Q: The target is a minor tail protein from an unclassified Caudoviricetes virus, with this sequence: MAIHSKVSKKKIEDGVRDRKAFNLNGTMFGVEFDEKFPYSNSFRRDVEGATYTINSYQQPVAWFKDGEWFVTERKWGVTTTNHTSNARLAIYNVTGKWPTPVPF

The starting antibody Fv, numbered sequentially along each chain, is: VH: EVQLQQSGPELVRPGASMKISCKASGYTFTPTNMNWVKQSHGKNLEWIGLINTIVGLISYNQKFKGKATLTVDKSSSTAYMELLSLTSEDSAVYYCARASYDDDGDEDFDYWGQGTTLTVSS VL: QAVVTQESALTTSPGETVTLTCRSSTGAVTTSNDANWVQEKPDHLFTGLIGGTSNRLPGVPARFSGSLIGDKAALTITGAQTEDEAIYFCALTDGLTTVFGGGTKLTVL

Folding the sequences together gives this model.
């Protein structure tokens, strides 16, 4: 899986900055919270009240809730771990603060 | 050889619904976005929406919400668009278009179906 | 929703270099807009030429190139040929939404 690249980094950072929707490689998605996005069934309570999610496939890996960014410490596979790391870095680059890690 | 084969031309009555198929061959169906595009009288192109072939994420042009419904059948590598409540304004040529990803993760609209002509008789 | 604007028509001659442009009503076109150029020939034959602003798609002749010029996406045909007479559409993506321009009819005389 090719690695981006200034363009991919910018798309994630714009999502963090403006809550702007994005799609990278058809596998990583930033979306305003929308019950129509096909989230995995396991996320529900852990991200309740989020207004924007960054997702690896159907799994939220970072989210914005009550003015604050959170990031999962859970791991599923290499691709999701890379997406989580990219989201974490984008949040730091945009806000100057690391997102709050959560074990879920 | 990548191919997108669409269903044939249709003549339908106002108020009916109809479903256009787009069968993909010659590549791995995922990960891609299948896009649908309307070409109206006067040759304008309007993007209708996309469906992601892995997770099923759908994004619609606001103009076509309620008009178009996008689905995929992964087992047959076929994308579908259903158009509802047809009027003469829906008469157009409709295309599926594959969006794939380059090495930088940018979207490339690389292959287009042959088009499906829809005529809504008044 | 953004409006994507292209020249309605351009005329060139075989061997000449011609540049088509694509601008957005919402601001400068950047690489994040994944500019795509698509060629339409008779009858309704659509072929992708350029994706991701500048990536020439497989099988596309080397005379076609994509770039950003100022605030616009651009398609340049270096050494136009008579078979390049066609309609050229640009498409700009913003988030999960794509908008097509009105198309440029290129005539090669």
């Amino acid at each position: 899986m090719a690695i981006h690249s200034k363009v991919s980094k910018k798309k994630i950072e714009d999502g963090v900055r403006d809550r702007k929707a994005f799609n990278l490689n058809g596998t990583m998605f930033g979306v305003e919270f929308d019950e129509k996005f096909p989230y995995s069934n396991s996320f529900r309570r852990d991200v309740e009240g989020a207004t924007y999610t960054i997702n690896s496939y159907q799994q939220p890996v970072a989210w914005f809730k009550d003015g604050e960014w959170f990031v999962t410490e859970r791991k599923w596979g290499v691709t999701t771990t890379n997406h989580t790391s990219n989201a974490r870095l984008a949040i730091y680059n945009v806000t100057g603060k690391w997102p709050t890690p959560v074990p879920f | 050889e990548v191919q997108l084969q669409q269903s044939g031309p249709e003549l339908v009555r106002p108020g009916a619904s109809m479903k256009i198929s787009c069968k993909a061959s010659g590549y791995t169906f995922t990960p891609t976005n299948m896009n649908w595009v309307k070409q109206s009288h006067g040759k304008n192109l309007e993007w209708i929406g996309l469906i992601n072939t892995i997770v099923g994420l759908i994004s619609y042009n606001q103009k076509f919400k309620g008009k178009a419904t996008l689905t995929v059948d992964k087992s047959s590598s076929t994308a579908y668009m259903e158009l509802l409540s047809l009027t003469s304004e829906d008469s157009a040529v409709y295309y599926c278009a594959r969006a794939s990803y380059d090495d930088d993760g940018d979207e490339d609209f690389d292959y287009w179906g042959q088009g499906t002509t829809l005529t809504v008789s008044s | 929703q953004a409006v994507v604007t292209q020249e309605s028509a351009l005329t060139t001659s075989p061997g000449e270099t011609v540049t088509l442009t694509c601008r957005s009503s919402t601001g400068a076109v950047t690489t994040s807009n994944d500019a795509n150029w698509v060629q339409e020939k008779p009858d309704h034959l659509f072929t992708g030429l350029i994706g991701g602003t500048s990536n020439r798609l497989p099988g596309v002749p080397a005379r076609f190139s994509g770039s950003l010029i100022g605030d616009k996406a651009a398609l340049t045909i270096t050494g136009a040929q008579t078979e390049d007479e066609a309609i050229y559409f640009c498409a700009l993506t913003d988030g999960l939404t794509t908008v097509f321009g009105g198309g440029t009819k290129l005539t090669v005389l």

A: All structures and binding outcomes here are computed predictions, not measurements.

Q: What does the first step, heavy N52F, do?

A: Heavy Asn52 hydrogen-bonds to the backbone of target Gly26 and rests against Phe29. The substitution is a predicted gain and enters the parent sequence, on which the next step builds. Phe52 gives up the bond but covers target Asn23, Gly26 and Phe29, suggesting that broad packing is worth more here.

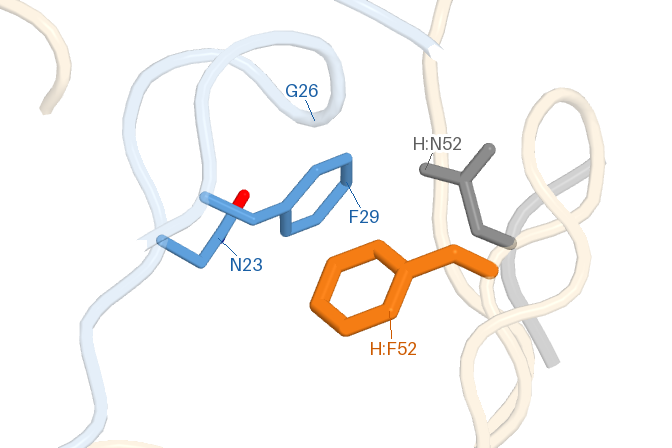
Heavy N52F beside target Asn23, Gly26 and Phe29, with the old side chain gray, the new one orange and target residues blue. The close-ups each come from a single predicted structure, whose polar contacts are dashed; the text goes by what most predictions agree on, which may be fewer bonds.

Q: What about heavy P31N/V55I?

A: Heavy Pro31 touches target Gly26 and Thr27, while heavy Val55 meets target Phe29, Phe37 and Tyr57 and bonds through its backbone to Gln58. The pair is predicted to stabilize the complex, and both are kept. Asn31 has no steady contact, but Ile55 packs against those aromatics plus Pro38 and Gln58. Among other shifts, heavy Gly105 gains a backbone hydrogen bond with target Asn25, and heavy Asp106 a salt bridge with target Lys11. Isoleucine may fill the hydrophobic patch better, though neither substitution can be credited alone.

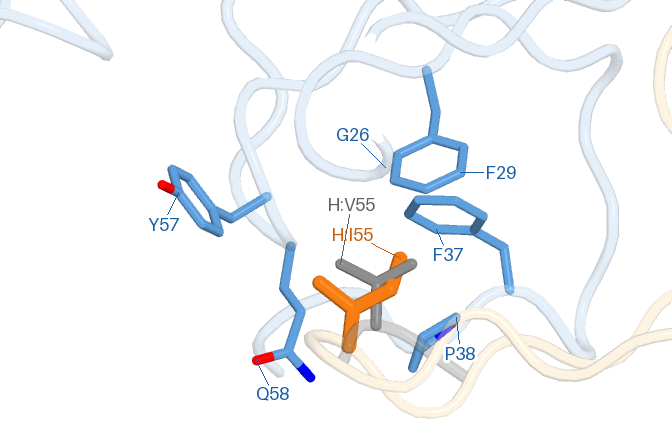
Heavy V55I with target Phe29, Phe37, Pro38, Tyr57 and Gln58.

Q: And heavy I54Y?

A: Heavy Ile54 leans on target Tyr57. Tyrosine brings a large predicted loss, so isoleucine stays. The ring still reaches Tyr57, but heavy Ile55 loses target Pro38, so the added bulk may disturb its neighbor.

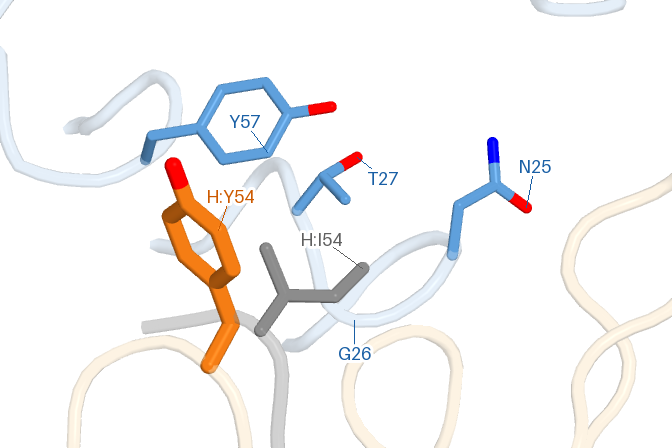
Heavy I54Y near target Thr27 and Tyr57.

Q: How does heavy G105Y fare?

A: Heavy Gly105 bonds with target Asn25, backbone to backbone. The substitution is predicted to destabilize the complex and is dropped. Tyr105 lies against target Leu24 and Asn25 without that bond. Glycine may permit a loop shape that a side chain hinders.

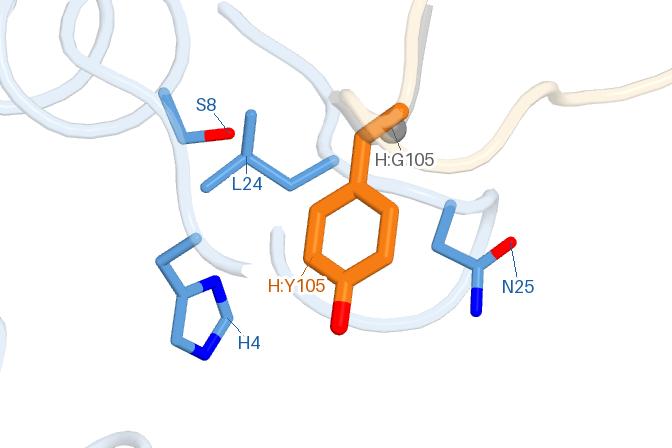
Heavy G105Y with target Leu24 and Asn25.

Q: What happens with heavy L57P?

A: Heavy Leu57 sits against target Phe29, Phe37 and Pro38. The predicted loss is large, and leucine remains. Proline trades Pro38 for Val31, while heavy Ile54 loses target Tyr57 and heavy Ile55 loses both phenylalanines. Its constrained backbone probably distorts CDR-H2, outweighing contacts gained elsewhere.

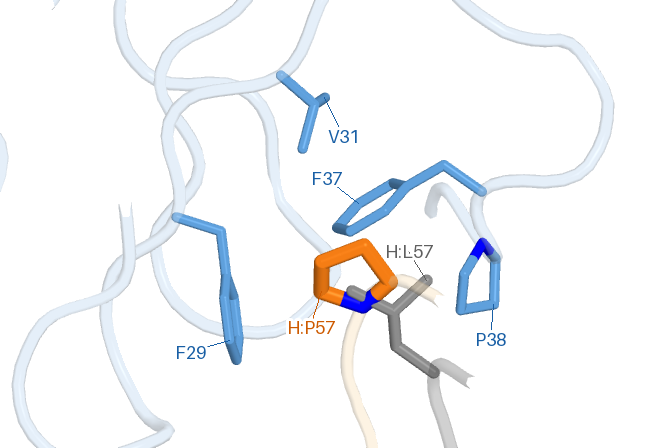
Heavy L57P with target Phe29, Val31, Phe37 and Pro38.

Q: What does heavy Y101N do?

A: Heavy Tyr101 lies over target Asn25 and Gly26 and hydrogen-bonds to the Gly26 backbone. Asparagine is predicted to destabilize the complex greatly and is not kept. It retains only the Asn25 contact. CDR-H3 finds other contacts, but heavy Gly105 loses its bond to Asn25 and heavy Asp106 its salt bridge, so the ring likely helps position the loop.

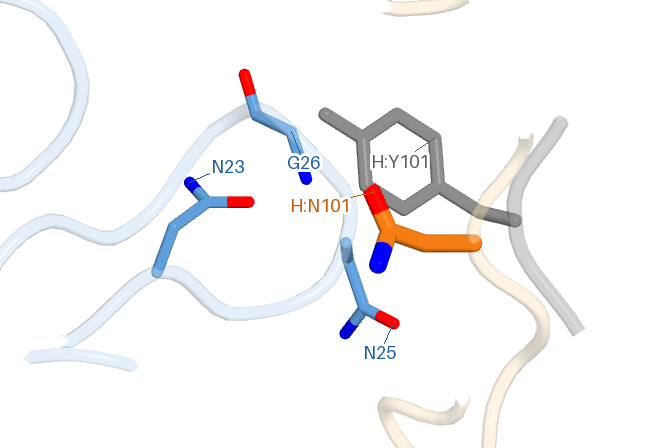
Heavy Y101N beside target Asn23, Asn25 and Gly26.

Q: And heavy G105T?

A: Heavy Gly105, with its backbone bond to target Asn25, stays, because threonine gives a predicted loss. Thr105 only grazes Asn25, although heavy Asp104 gains a hydrogen bond to target Ser8. Even a modest side chain seems to suit this loop poorly.

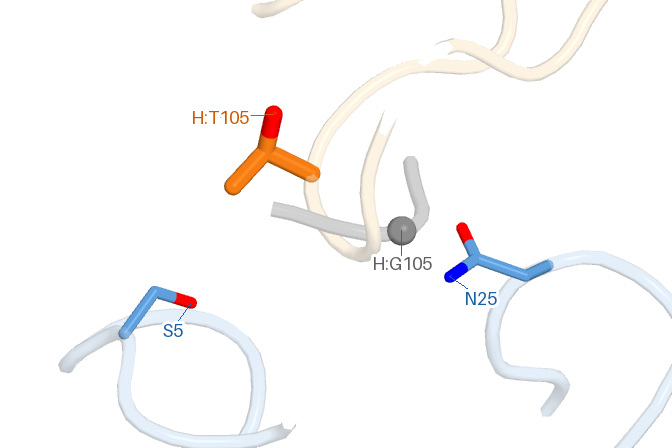
Heavy G105T with target Ser5 and Asn25.

Q: What about heavy I55S/light G95D?

A: Heavy Ile55 spans target Phe29, Phe37, Pro38, Tyr57 and Gln58, while light Gly95 skims target Lys20 and Ala21. Together they give a large predicted loss and are discarded. Ser55 merely brushes Pro38 and Gln58, whereas Asp95 contacts Lys20 and bonds to the Ala21 backbone. Lost hydrophobic packing is a plausible cause, but the two effects cannot be separated.

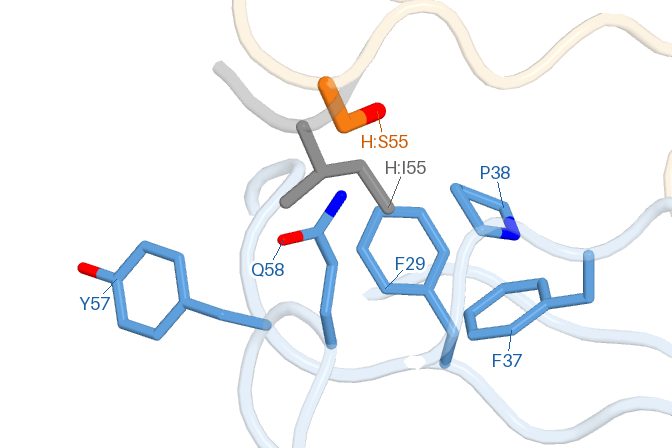
Heavy I55S with target Phe29, Phe37, Pro38, Tyr57 and Gln58.

Q: How does light S32Q compare?

A: Light Ser32 makes faint contact with target Lys10, Lys11 and Asp14. Predicted binding is about the same, so the parent sequence stands. Gln32 settles against Lys10, apparently adding little.

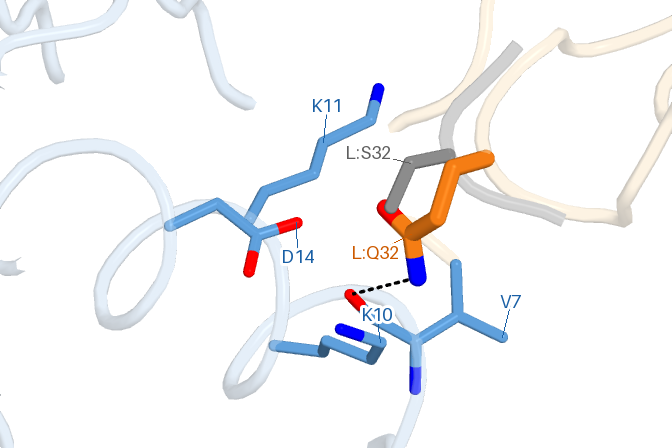
Light S32Q near target Lys10, Lys11 and Asp14.

Q: What comes of light L96R?

A: Light Leu96 rests on target Ala21, Phe22 and Asn23. Arginine is predicted to destabilize the complex strongly and is set aside. It keeps that packing and adds hydrogen bonds to the target backbone at Phe22 and Gly30, plus a salt bridge with Glu35. These contacts do not explain the loss, though partly burying a charge may cost more than they repay.

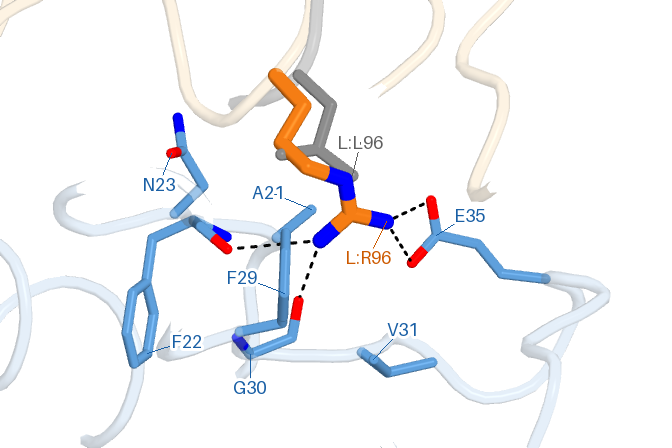
Light L96R with target Ala21, Phe22, Asn23, Gly30 and Glu35.

Q: And heavy F52K?

A: Heavy Phe52 now touches target Asn23 and Phe29. Lysine gives a large predicted loss, so phenylalanine stays. The variant cannot be placed reliably, leaving its contacts unknown. A flexible, charged side chain is probably a poor partner for Phe29.

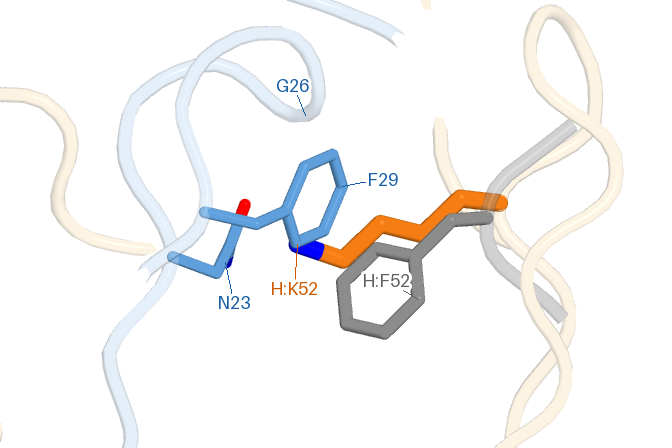
Heavy F52K, overlaid on the parent sequence's pose, with target Asn23, Gly26 and Phe29.

Q: What does light T30D change?

A: Light Thr30 scarcely reaches target Lys10. There is no clear predicted gain or loss, and threonine remains. Asp30 forms a salt bridge with Lys10 and light Ser32 meets target Lys11, but heavy Gly105 loses its bond to target Asn25. These changes may cancel, or each may matter little.

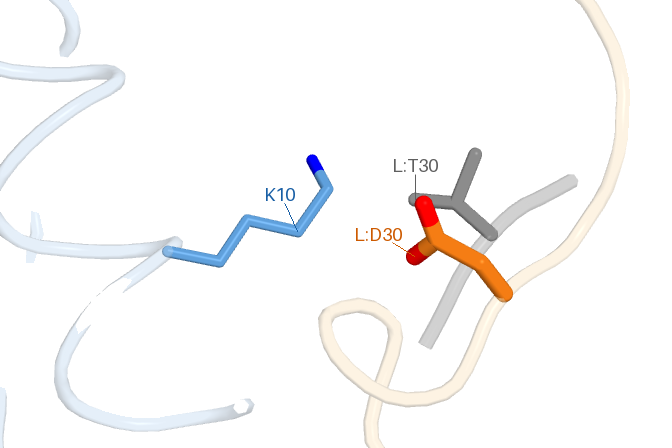
Light T30D beside target Lys10.

Q: How about heavy I54L?

A: Heavy Ile54 contacts target Tyr57. Leucine leaves predicted stability essentially level and is not adopted. It also meets Tyr57, although heavy Ile55 no longer does. The position seems to accept a similarly sized aliphatic group more readily than tyrosine.

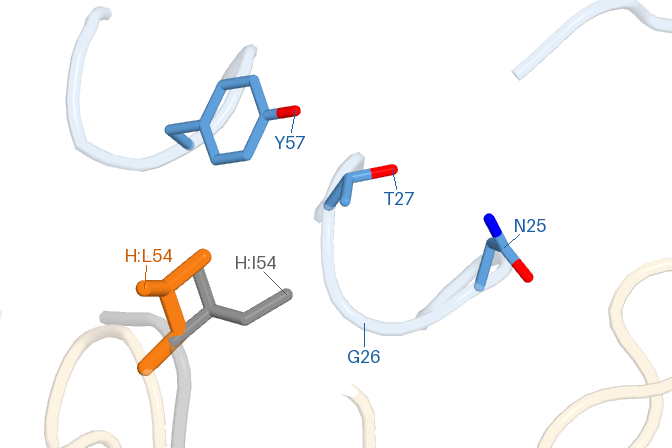
Heavy I54L near target Thr27 and Tyr57.

Q: What happens with heavy D103I/G105N?

A: Heavy Asp103 has no lasting target contact, and heavy Gly105 bonds to the target Asn25 backbone. The pair is predicted to destabilize the complex severely and is dropped. The modelled pose is too uncertain to assign contacts. The result fits a preference for glycine, but losing the aspartate could also contribute.

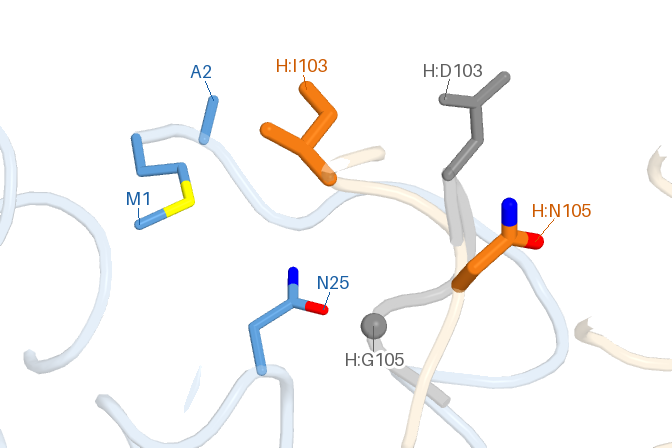
Heavy D103I/G105N with target Met1, Ala2 and Asn25.

Q: And heavy D104S?

A: Heavy Asp104 hydrogen-bonds to target Ser5, touches Val7 and bonds through its backbone to Ser8. Predicted binding hardly moves, so the parent sequence is unchanged. Ser104 keeps only the backbone bond, which suggests the aspartate side chain contributes little.

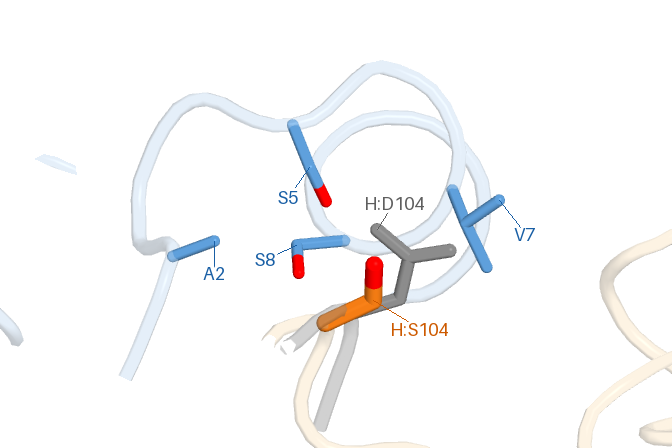
Heavy D104S with target Ser5, Val7 and Ser8.

Q: What about heavy F52E/D102E?

A: Heavy Phe52 lies against target Asn23 and Phe29, while heavy Asp102 just brushes target Asn25. This step is a large predicted loss, and neither substitution is kept. No dependable pose emerges. As with lysine, a charge replacing the ring may be responsible, though D102E could share the blame.

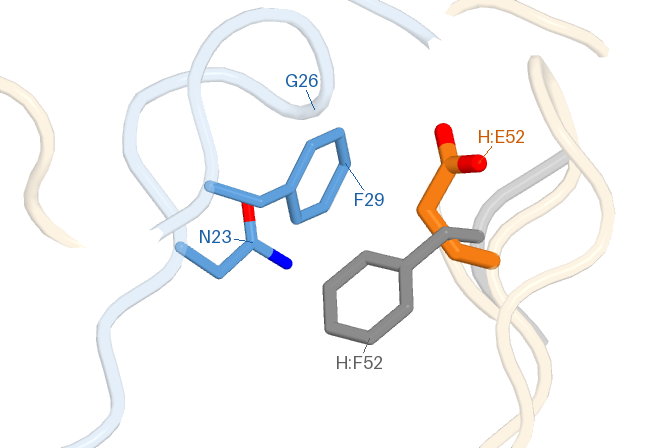
Heavy F52E beside target Asn23, Gly26 and Phe29.

Q: How does light T31Q/L96W fare?

A: Light Thr31 touches target Val7, and light Leu96 covers target Ala21, Phe22 and Asn23. A predicted loss leaves both in place. Gln31 has no steady contact, and Trp96 exchanges Asn23 for target Val31. Light Gly95 gains a backbone bond to Asn23, while heavy Gly105 loses its bond to target Asn25. Tryptophan's bulk may shift the fit, but the lost Val7 contact could matter too.

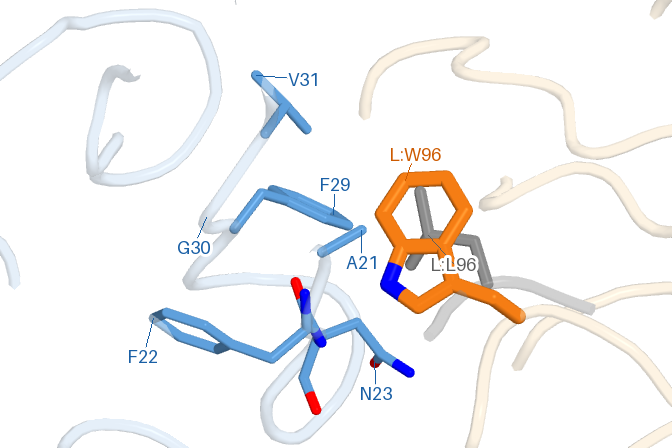
Light L96W with target Ala21, Phe22, Asn23 and Val31.

Q: What does light D34N do?

A: Light Asp34 forms a salt bridge with target Lys11. Asparagine is predicted to stabilize the complex and joins the parent sequence. It makes no steady target contact, so contacts do not explain the gain. Since heavy Asp106 also pairs with Lys11, a second carboxylate may have cost more in repulsion or lost hydration than it returned.

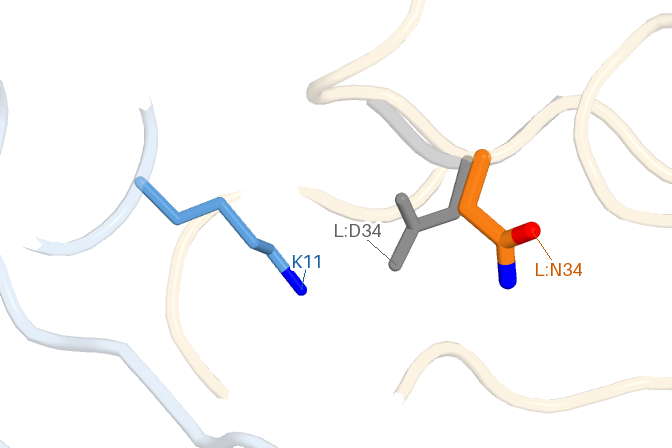
Light D34N with target Lys11.

Q: Which design is best overall?

A: It carries heavy P31N/N52F/V55I and light D34N, a large predicted gain over the start, with a confidently modelled interface. Its sequence is: VH: EVQLQQSGPELVRPGASMKISCKASGYTFTNTNMNWVKQSHGKNLEWIGLIFTIIGLISYNQKFKGKATLTVDKSSSTAYMELLSLTSEDSAVYYCARASYDDDGDEDFDYWGQGTTLTVSS VL: QAVVTQESALTTSPGETVTLTCRSSTGAVTTSNNANWVQEKPDHLFTGLIGGTSNRLPGVPARFSGSLIGDKAALTITGAQTEDEAIYFCALTDGLTTVFGGGTKLTVL

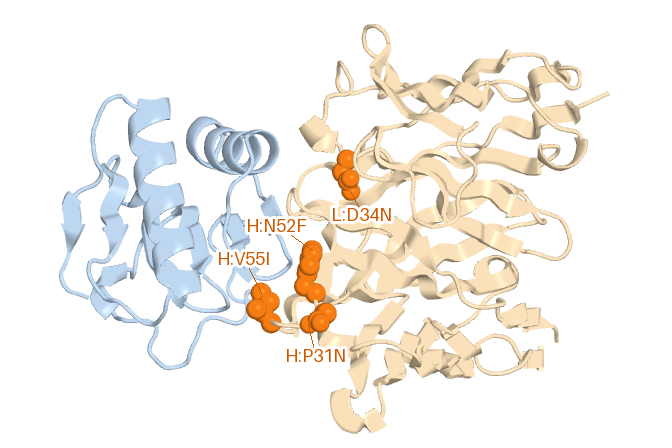
The whole final complex, target pale blue and binder pale orange, with side chains that differ from the start as orange spheres.

Q: What does this target want from a binder?

A: The predictions favor a hydrophobic CDR-H2 against target Phe29, Phe37, Pro38 and Tyr57, with an aromatic ring at heavy 52 and branched aliphatic side chains at heavy 54, 55 and 57. Along target Ala21 to Gly26, they favor the ring of heavy Tyr101, the flexibility of heavy Gly105 and the moderate, nonpolar light Leu96. Heavy Asp106 and light Asp94 pair with target Lys11 and Lys20, respectively, while light 34 does better as a neutral amide. The substitutions at light 30, light 32 and heavy 104 make little difference.

The predictions disfavor charge at heavy 52, arginine at light 96, a bulky ring at heavy 54, proline at heavy 57, a side chain at heavy 105, and small polar replacements at heavy 101 and probably heavy 55. Close packing and loop shape appear to count for more here than extra salt bridges.